Designing a nanobody against an archaeal GRAM domain-containing protein

The target is a GRAM domain-containing protein from a Thermoplasmata archaeon, and the binder is a nanobody, a single antibody domain that reaches its target mainly through three loops, CDR1 to CDR3. The site poses a mixed chemical problem. Its middle is greasy and aromatic, which rewards burial, but acidic and basic side chains surround it, and these pay a price if they are buried without a partner. A binder has to cover the first without stranding the second.

All structures here are models, and whether a mutation strengthens, weakens or preserves binding was likewise judged by computation, not measured. Whether any of these designs really binds is unknown.

Target sequence: MDEFVLWEGKANLKMGIVKIAGELTITNKKLSFKSLSKEIEIKMRDIIRVEIVKKIIKRIKIETANQQYLFFVPRPENVFSLIKNFAGKKEGL
Starting nanobody: QVQLQESGGGLVQAGGSLRLSCAASGTTDSIVLMGWYRQAPGKEREFVATILFNGFTNYADSVKGRFTISRDNAKNTVYLQMNSLKPEDTAVYYCAVYVSSPGGKGYWGQGTQVTVSS

Predicted complex (target, then binder):
């Protein structure tokens, strides 16, 4: 199955007390976050849970078996809905 | 099986405008995302713009402020309004859709040529 860029935009990744600004690309197969200091890839099939964490500034929490990621993105409800359509799904089986 | 019909390409002078259309047929499943991609000779196909079923849009940096994507859900049609065109926008423009059916499926149109002369 071909890989399609579905969404691309600026995002902040929260790591502990630090926020890292970068570019987030979402495809039907993965999320790819790239910054000057970090490069992270999260496969859709590895995502076991995605949710919006509703605090002062909403953020998207993505859980895999080994790690959690917190992203600040524009219009988080729309980005959440996009990821929810693909999370945990295997393609081409 | 989804069929995509693109139209609206052509030759235009730099600074001009074109409006691309792409109508999708052949599915009752939800079209999660519709988008436009382009490929110039000798280059890889690149992302231009996408629009979600709920209207959320995203654009490549190279076209922000000049191109506008929109969709008409009643017609299952996506549009790309291209303003302030530059010679570097010259490419074959492809419509694509992604359907949320089990397994997920993406479909490509056959493409429409856009040529921007200086």
């Amino acid at each position: 199955m071909d890989e399609f860029v579905l969404w691309e935009g600026k995002a902040n990744l929260k790591m502990g007390i630090v926020k890292i600004a970068g570019e987030l690309t979402i495809t039907n197969k993965k999320l790819s976050f790239k910054s000057l200091s970090k490069e992270i890839e999260i496969k859709m099939r590895d995502i076991i849970r995605v949710e919006i964490v509703k605090k002062i500034i909403k953020r998207i929490k993505i859980e895999t078996a080994n790690q959690q990621y917190l992203f600040f993105v524009p219009r988080p409800e729309n980005v959440f809905s996009l990821i929810k359509n693909f999370a945990g799904k295997k393609e081409g089986l | 099986q989804v069929q995509l019909q693109e139209s609206g390409g052509g030759l235009v002078q730099a600074g001009g405008s074109l409006r691309l259309s792409c109508a999708a047929s052949g599915t009752t499943d939800s079209i999660v995302l519709m988008g436009w991609y382009r490929q110039a000779p000798g280059k890889e196909r690149e992302f231009v713009a996408t629009i979600l079923f709920n209207g959320f849009t995203n654009y490549a940096d190279s076209v922000k402020g000049r191109f506008t994507i929109s969709r008409d859900n009643a017609k299952n049609t996506v549009y790309l309004q291209m303003n302030s065109l530059k010679p570097e926008d010259t490419a074959v423009y492809y419509c694509a859709v992604y359907v949320s059916s089990p397994g997920g499926k993406g479909y490509w149109g056959q493409g429409t040529q856009v040529t921007v002369s200086s």

Residues are numbered sequentially along each chain. On the target, the greasy part of the site is formed by F4, V5, L6 and W7 on one side and L82 and F86 on a helix. N78 and N85 offer polar groups on that helix, and D2, E3, E8, R75, K89 and E91 supply the charge. In the starting model, binder L33 and T50 sit against L6, L52 against L82, F56 against N78, N58 against W7, and Y98 against N28 and F86. Each candidate below is built from the incumbent, the best design so far.

1. The first candidate carries two CDR3 mutations, Y98W and S100R. Against the starting design, the Y98W, S100R variant wins on predicted affinity, by a clear margin, and becomes the incumbent. W98 keeps the contacts Y98 had with target N28 and F86. S100 had no lasting contact, whereas R100 hydrogen-bonds to N85, although it also lies near the like-charged K89. The added polar contact may help, but the mutations came together and their shares cannot be separated.

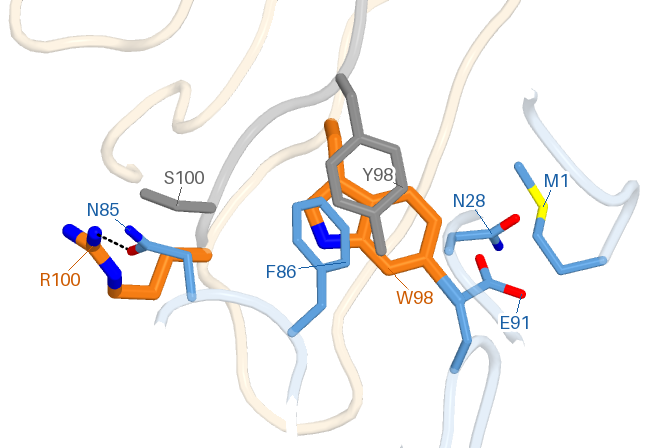
Close-up of Y98W and S100R, with the old side chains in gray, the new ones in orange and target residues M1, N28, N85, F86 and E91 in blue. Throughout, dashed lines are the polar contacts of just the one model drawn; the text counts only contacts that most of the models share.

2. Next come L33F in CDR1 and W98H in CDR3. Quick pass on L33F with W98H: the pair seems binding-neutral in the prediction, so the incumbent stays. L33 rests against target L6; F33 keeps that contact and adds F4 and F86. H98 retains N28 and F86 and also meets F4, while binder F53 gains N85. One reading is that the larger ring at 33 offsets the loss of tryptophan at 98, but the pair hides the individual effects.

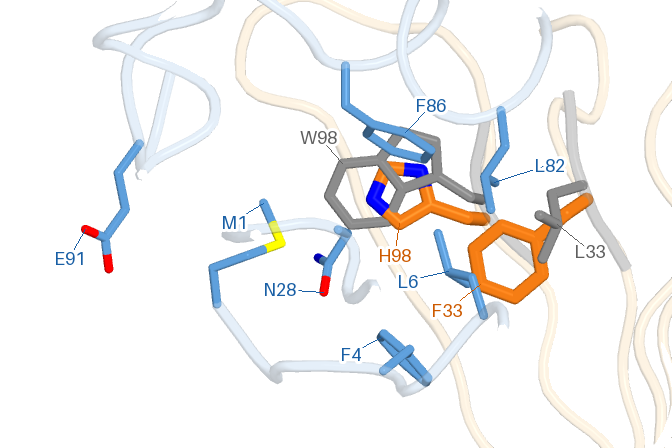
Close-up of W98H and L33F, with target residues M1, F4, L6, N28, L82, F86 and E91.

3. This candidate changes one CDR3 residue, G106D. Should G106D be adopted, the target is predicted to be held about equally tightly, and the mutation is not carried forward. G106 only grazes target M1 and F4, and D106 only grazes L93. Around it, Y37 trades V5 for F4, F56 trades S81 for W7 and R75, and the backbone of T57 loses its hydrogen bond to R75. The position probably matters little because neither side chain engages the target firmly.

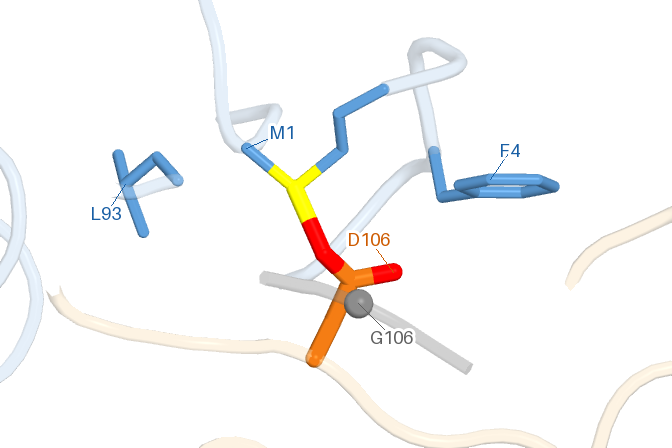
Close-up of G106D, with target residues M1, F4 and L93.

4. Two CDR2 residues now become isoleucine, L52I and N58I. Predicted binding by the L52I, N58I variant falls far behind that of the incumbent, which stays. L52 had been in contact with target S81 and L82, and N58 had both hydrogen-bonded to W7 and lain against it. The model finds no reliable placement for the variant, so its new contacts cannot be read. Isoleucine cannot replace the side-chain hydrogen bond of N58, which may be part of the cost, though L52I changed at the same time.

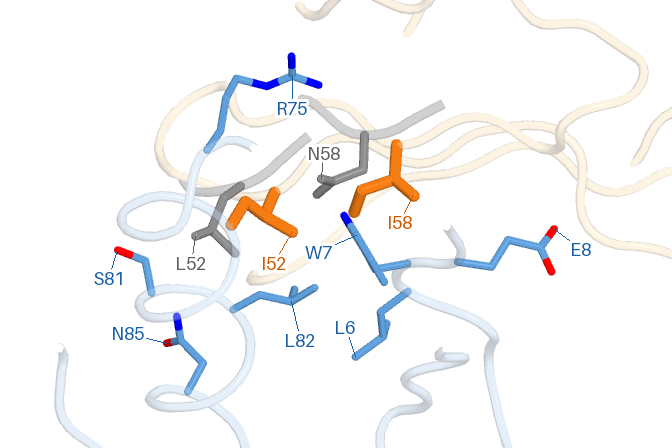
Close-up of N58I and L52I, with target residues L6, W7, E8, R75, S81, L82 and N85.

5. The single mutation here is F56Q, in CDR2. Binding-wise, the F56Q variant is predicted to be severely impaired, and the incumbent stands. F56 lies against target E77, N78 and S81. With Q56 the model no longer settles on a trustworthy pose. Glutamine is polar and has no aromatic ring, so the likely loss is the broad nonpolar surface that F56 supplied.

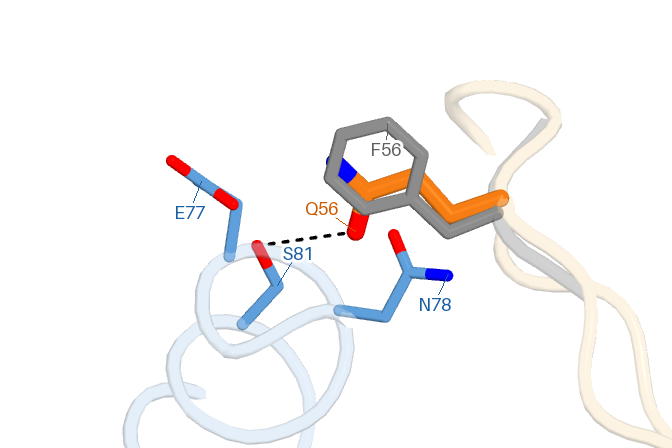
Close-up of F56Q, with target residues E77, N78 and S81.

6. G104V places a side chain on a bare CDR3 glycine. Against the incumbent, the G104V variant wins on predicted affinity by a large margin, and it becomes the new incumbent. G104 made no lasting contact; V104 reaches target F86 and the K89 side chain. The pose also shifts: L33 gains L82, Y37 gains F4, and R45 forms a salt bridge with D2, while L52 and F56 lose S81 and the T57 backbone loses R75. The simplest inference is that valine adds nonpolar contact where glycine had none, though the shift may contribute as well.

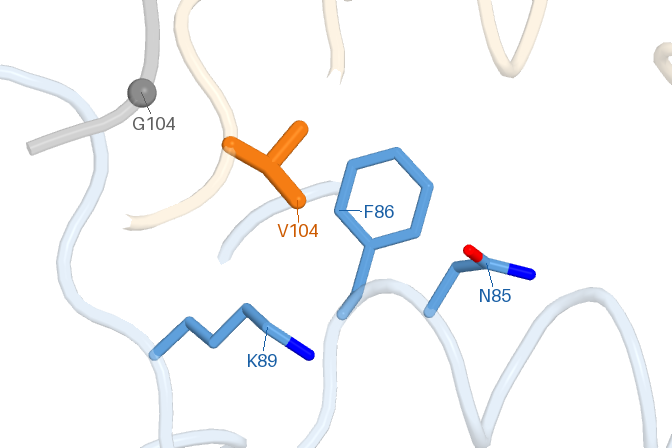
Close-up of G104V, with target residues N85, F86 and K89.

7. Two CDR2 mutations follow, T50E and F56Y. Quick pass on T50E with F56Y: together they seem to hurt predicted binding badly, and the incumbent remains. The T50 side chain hydrogen-bonds to the backbone of target L6 and touches its side chain, while F56 now covers W7, R75, N78 and V79. No dependable pose emerges for the variant. A charged glutamate beside greasy L6 is a plausible problem, but this test cannot clear or convict either mutation alone.

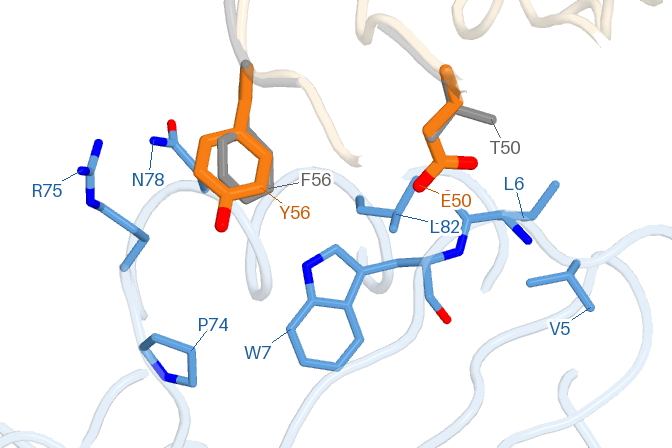
Close-up of F56Y and T50E, the variant laid onto the earlier design's pose, with target residues V5, L6, W7, P74, R75, N78 and L82.

8. V32P in CDR1 is paired with N58R in CDR2. Should V32P and N58R be adopted, the target is predicted to be held far more weakly, so neither is kept. V32 touches target N85. N58 lies against W7, and its side chain hydrogen-bonds to the backbone of E8. The variant has no reliable pose from which to read replacements. Arginine is much larger than asparagine and may not fit the same space, but proline could equally have disturbed its own loop.

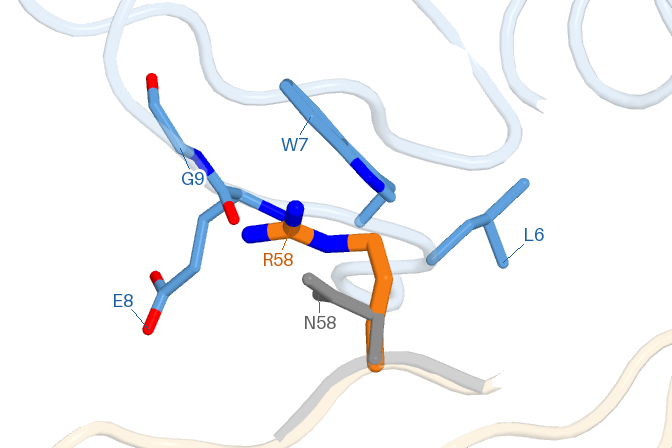
Close-up of N58R, the variant laid onto the earlier design's pose, with target residues L6, W7, E8 and G9.

9. R100F swaps a charged CDR3 side chain for an aromatic one. Predicted binding by the R100F variant trails that of the incumbent by a wide margin, and R100 is retained. R100 hydrogen-bonds to target N85; F100 lies against K89 instead. Elsewhere R45 loses its salt bridge with D2 and its contact with F4, and N54 loses its hydrogen bond to N78. Phenylalanine cannot make the side-chain hydrogen bond, which probably accounts for some of the loss.

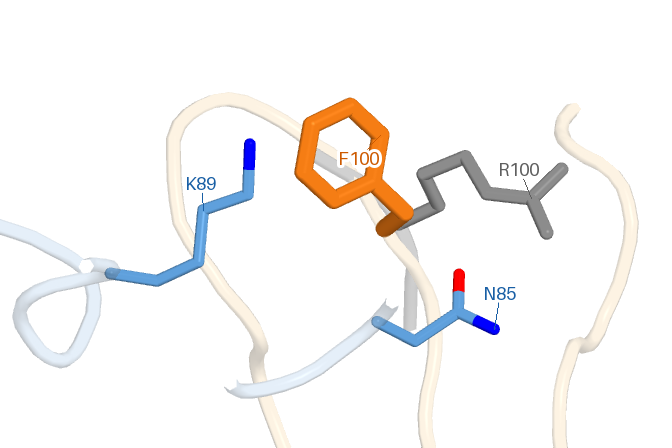
Close-up of R100F, with target residues N85 and K89.

10. V104Q tests a polar side chain at a CDR3 position now held by valine. Binding-wise, the V104Q variant is predicted to be greatly impaired, and V104 stays. Q104 keeps K89 and gains a hydrogen bond to the backbone of N85, but gives up target F86. Although L52, A96 and W98 pick up contacts, L33 loses L82 and R45 loses both D2 and F4. The new hydrogen bond evidently does not compensate in the model, perhaps because polar glutamine suits the spot beside F86 less well than valine.

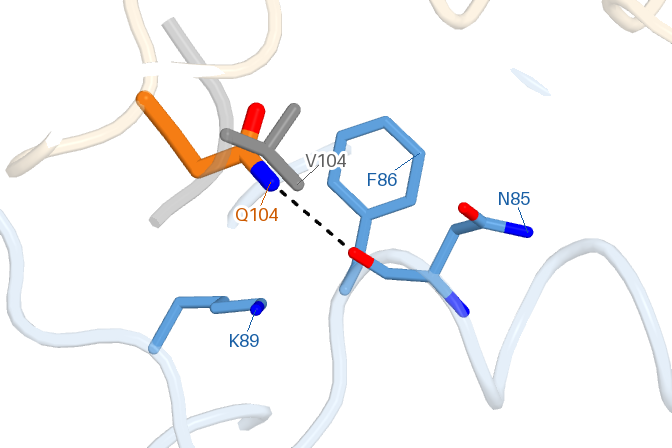
Close-up of V104Q, with target residues N85, F86 and K89.

11. T50Y in CDR2 comes with G103E in CDR3. Against the incumbent, the T50Y, G103E variant loses on predicted affinity, and heavily, so both are dropped. T50's contacts with target L6, including the hydrogen bond to its backbone, give way to contact between Y50 and L82. G103 had merely grazed K89, and E103 finds no lasting partner. The pose shifts, costing L33 both L6 and L82 and R45 its salt bridge with D2. The bulk of tyrosine may be what displaces the neighbors, but G103E has not been tested separately.

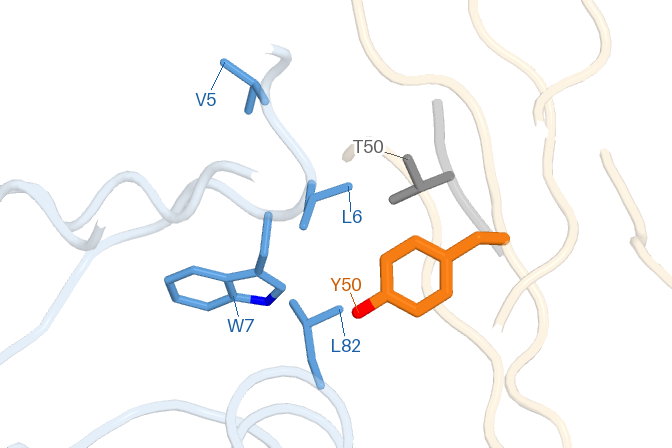
Close-up of T50Y, with target residues V5, L6, W7 and L82.

12. V32I in CDR1 is combined with F56Y in CDR2. Quick pass on V32I with F56Y: the pair seems to help predicted binding, clearly though not dramatically, and it becomes the incumbent. I32 keeps V32's contact with target N85. Y56 keeps all of F56's neighbors, W7, R75, N78 and V79, and adds a hydrogen bond to W7. The tyrosine hydroxyl is a natural candidate for the gain, since the ring contacts are preserved, but V32I may share the credit.

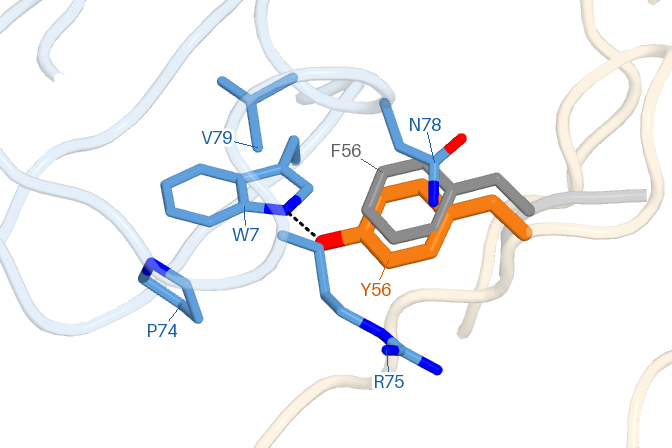
Close-up of F56Y, with target residues W7, P74, R75, N78 and V79.

13. The next candidate shrinks one side chain and enlarges another, with L33A in CDR1 and L52F in CDR2. Should L33A and L52F be adopted, the target is predicted to be held far more weakly, and the incumbent stays. L33 covers target L6 and L82, but A33 reaches neither in any lasting way. F52 keeps L82 and adds L6, and the backbone hydrogen bond between V104 and G92 disappears. Alanine is probably too small to fill leucine's place, though L52F could also be at fault.

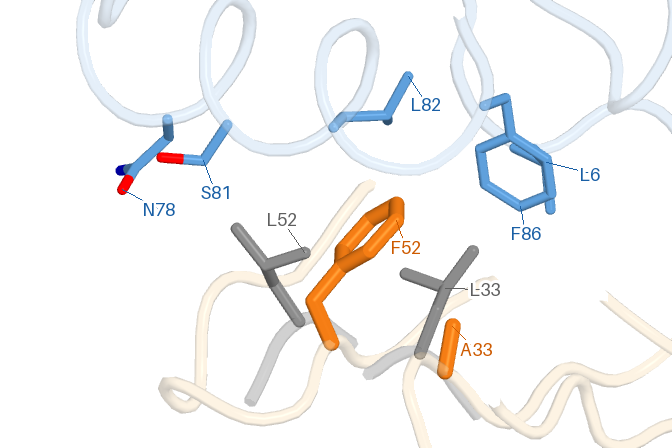
Close-up of L52F and L33A, with target residues L6, N78, S81, L82 and F86.

14. Two CDR3 mutations come together, A96Y and R100H. Predicted binding by the A96Y, R100H variant trails the incumbent's by a wide margin, so neither advances. Both original residues now make only light contact, A96 with target F4 and R100 with N85. The variant has no dependable pose, so the contacts do not explain the result. Tyrosine's bulk at 96 is one possible cause, but it cannot be separated from the change at 100.

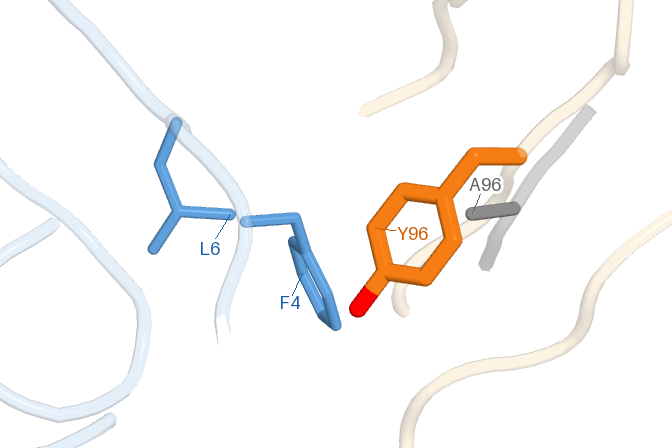
Close-up of A96Y, with target residues F4 and L6.

15. L52F now appears alone. Binding-wise, the L52F variant is predicted to be impaired, plainly but less severely than when L33A accompanied it, and L52 is kept. F52 retains target L82 and adds W7 and N78, yet L33 loses its own contact with L82. The larger ring may crowd that neighbor, which would explain why more contacts at 52 bring no benefit. The milder loss also suggests that L33A did harm of its own in the earlier pair.

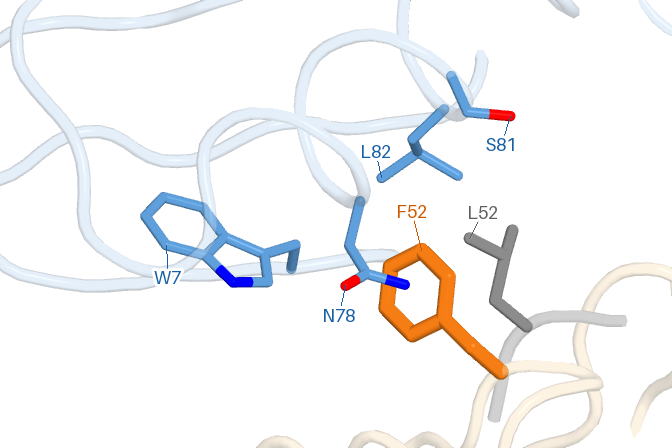
Close-up of L52F, with target residues W7, N78, S81 and L82.

16. L52Y in CDR2 is joined by A96L in CDR3. Against the incumbent, the L52Y, A96L variant loses on predicted affinity by a large margin, and both are rejected. Y52 holds target L82 and adds N78, L96 lies more firmly against F4, and W98 gains M1 and N28. As with F52, L33 loses L82. A bulky ring at 52 may again be the difficulty, but A96L could contribute.

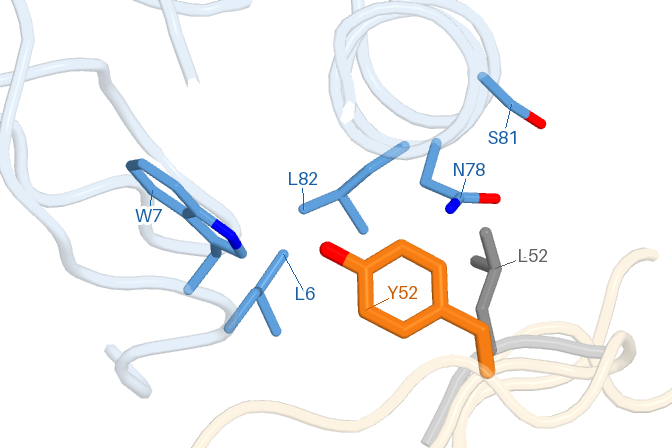
Close-up of L52Y, with target residues L6, W7, N78, S81 and L82.

17. L33Y in CDR1 is paired with Y56D in CDR2. Quick pass on L33Y with Y56D: the two seem to hurt predicted binding severely, and the incumbent holds. Y33 keeps target L82 and gains F86 but loses L6. D56 forms a salt bridge with R75 and a hydrogen bond to N78, while giving up W7 and V79. R45 also loses the backbone of E3, and V104 its backbone bond with G92. Aspartate has no ring to cover W7, which probably outweighs the salt bridge, with L33Y as a possible accomplice.

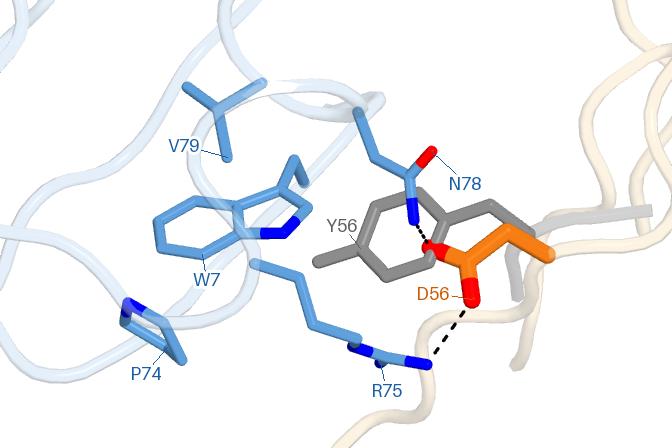
Close-up of Y56D, with target residues W7, P74, R75, N78 and V79.

18. N54F in CDR2 accompanies G106S in CDR3. Should N54F and G106S be adopted, the target is predicted to be held more weakly, a plain loss, and neither is carried forward. N54 hydrogen-bonds to target N78, whereas F54 makes no lasting contact. At 106, one faint contact replaces another, with E91 in place of G92 and L93. Phenylalanine cannot supply the lost side-chain hydrogen bond, which makes N54F the likelier culprit, though not a proven one.

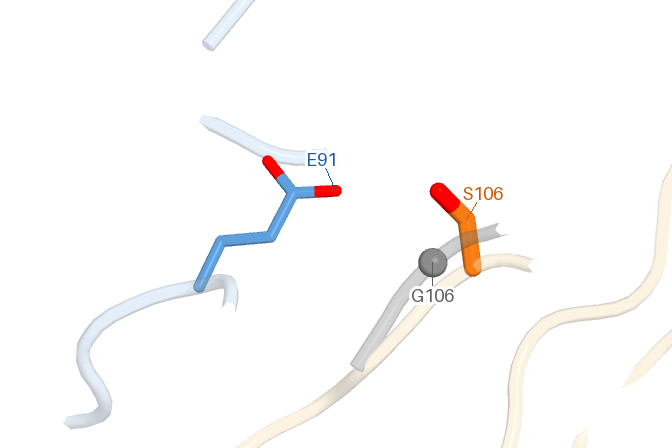
Close-up of G106S, with target residue E91.

19. R100L puts a greasy side chain at the arginine position in CDR3. Predicted binding by the R100L variant trails that of the incumbent, plainly rather than drastically, and R100 remains. Both R100 and L100 only brush target N85, and I32 even gains F86. The contacts therefore do not explain the loss; at most, leucine's lack of a polar or charged group may matter beside N85.

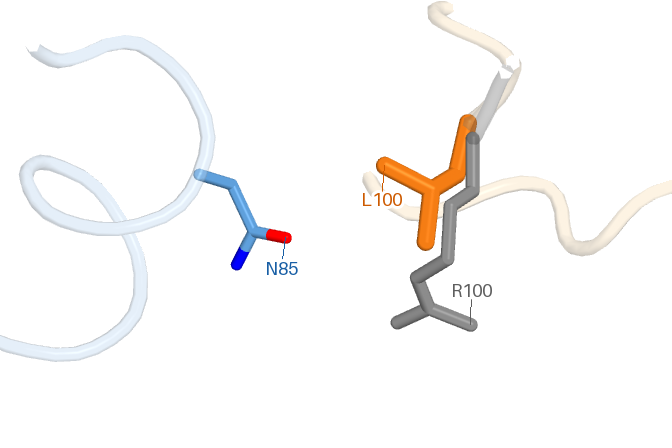
Close-up of R100L, with target residue N85.

The best design is thus the candidate that combined V32I with F56Y, which also carries Y98W, S100R and G104V. It is predicted to bind far better than the starting nanobody, through a confidently modelled interface.

Final nanobody: QVQLQESGGGLVQAGGSLRLSCAASGTTDSIILMGWYRQAPGKEREFVATILFNGYTNYADSVKGRFTISRDNAKNTVYLQMNSLKPEDTAVYYCAVWVRSPGVKGYWGQGTQVTVSS

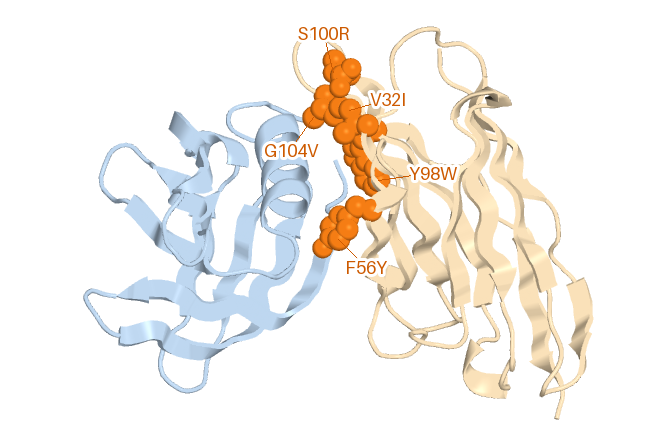
The whole final complex, with the target in pale blue, the binder in pale orange and the side chains that differ from the start shown as orange spheres.

What does this target want from a binder? The predictions favor nonpolar side chains of the right size over its greasy center. Position 104 gives the clearest lesson, because both of its mutations were tested alone: valine beside F86 and K89 is strongly preferred to glycine or glutamine. At 52, leucine against L82 is best; phenylalanine alone is worse, and isoleucine and tyrosine fail in pairs. At 33, leucine spans L6 and L82. Alanine looks too small there, while phenylalanine is tolerated alongside W98H.

Position 56 wants an aromatic ring over W7, R75, N78 and V79. Glutamine is strongly disfavored, aspartate fails in a pair, and tyrosine, which can add a hydrogen bond to W7, belongs to the best design. Tryptophan at 98 suits the area around F4, L6 and F86, though its advantage over tyrosine was never isolated.

Small polar side chains seem to suit the edges: T50 at the backbone of L6, N54 at N78, and N58 at W7 and the backbone of E8. Their replacements all came in losing pairs, so this advice is tentative. Arginine at 100 is favored over phenylalanine and leucine, even where its contact with N85 is faint. Position 106 appears permissive, since aspartate changed little.

The changes to avoid are polar or acidic side chains in place of the greasy and aromatic contacts, and extra bulk at 52. A new hydrogen bond or salt bridge is not enough to recommend a mutation if it uncovers F86 or W7.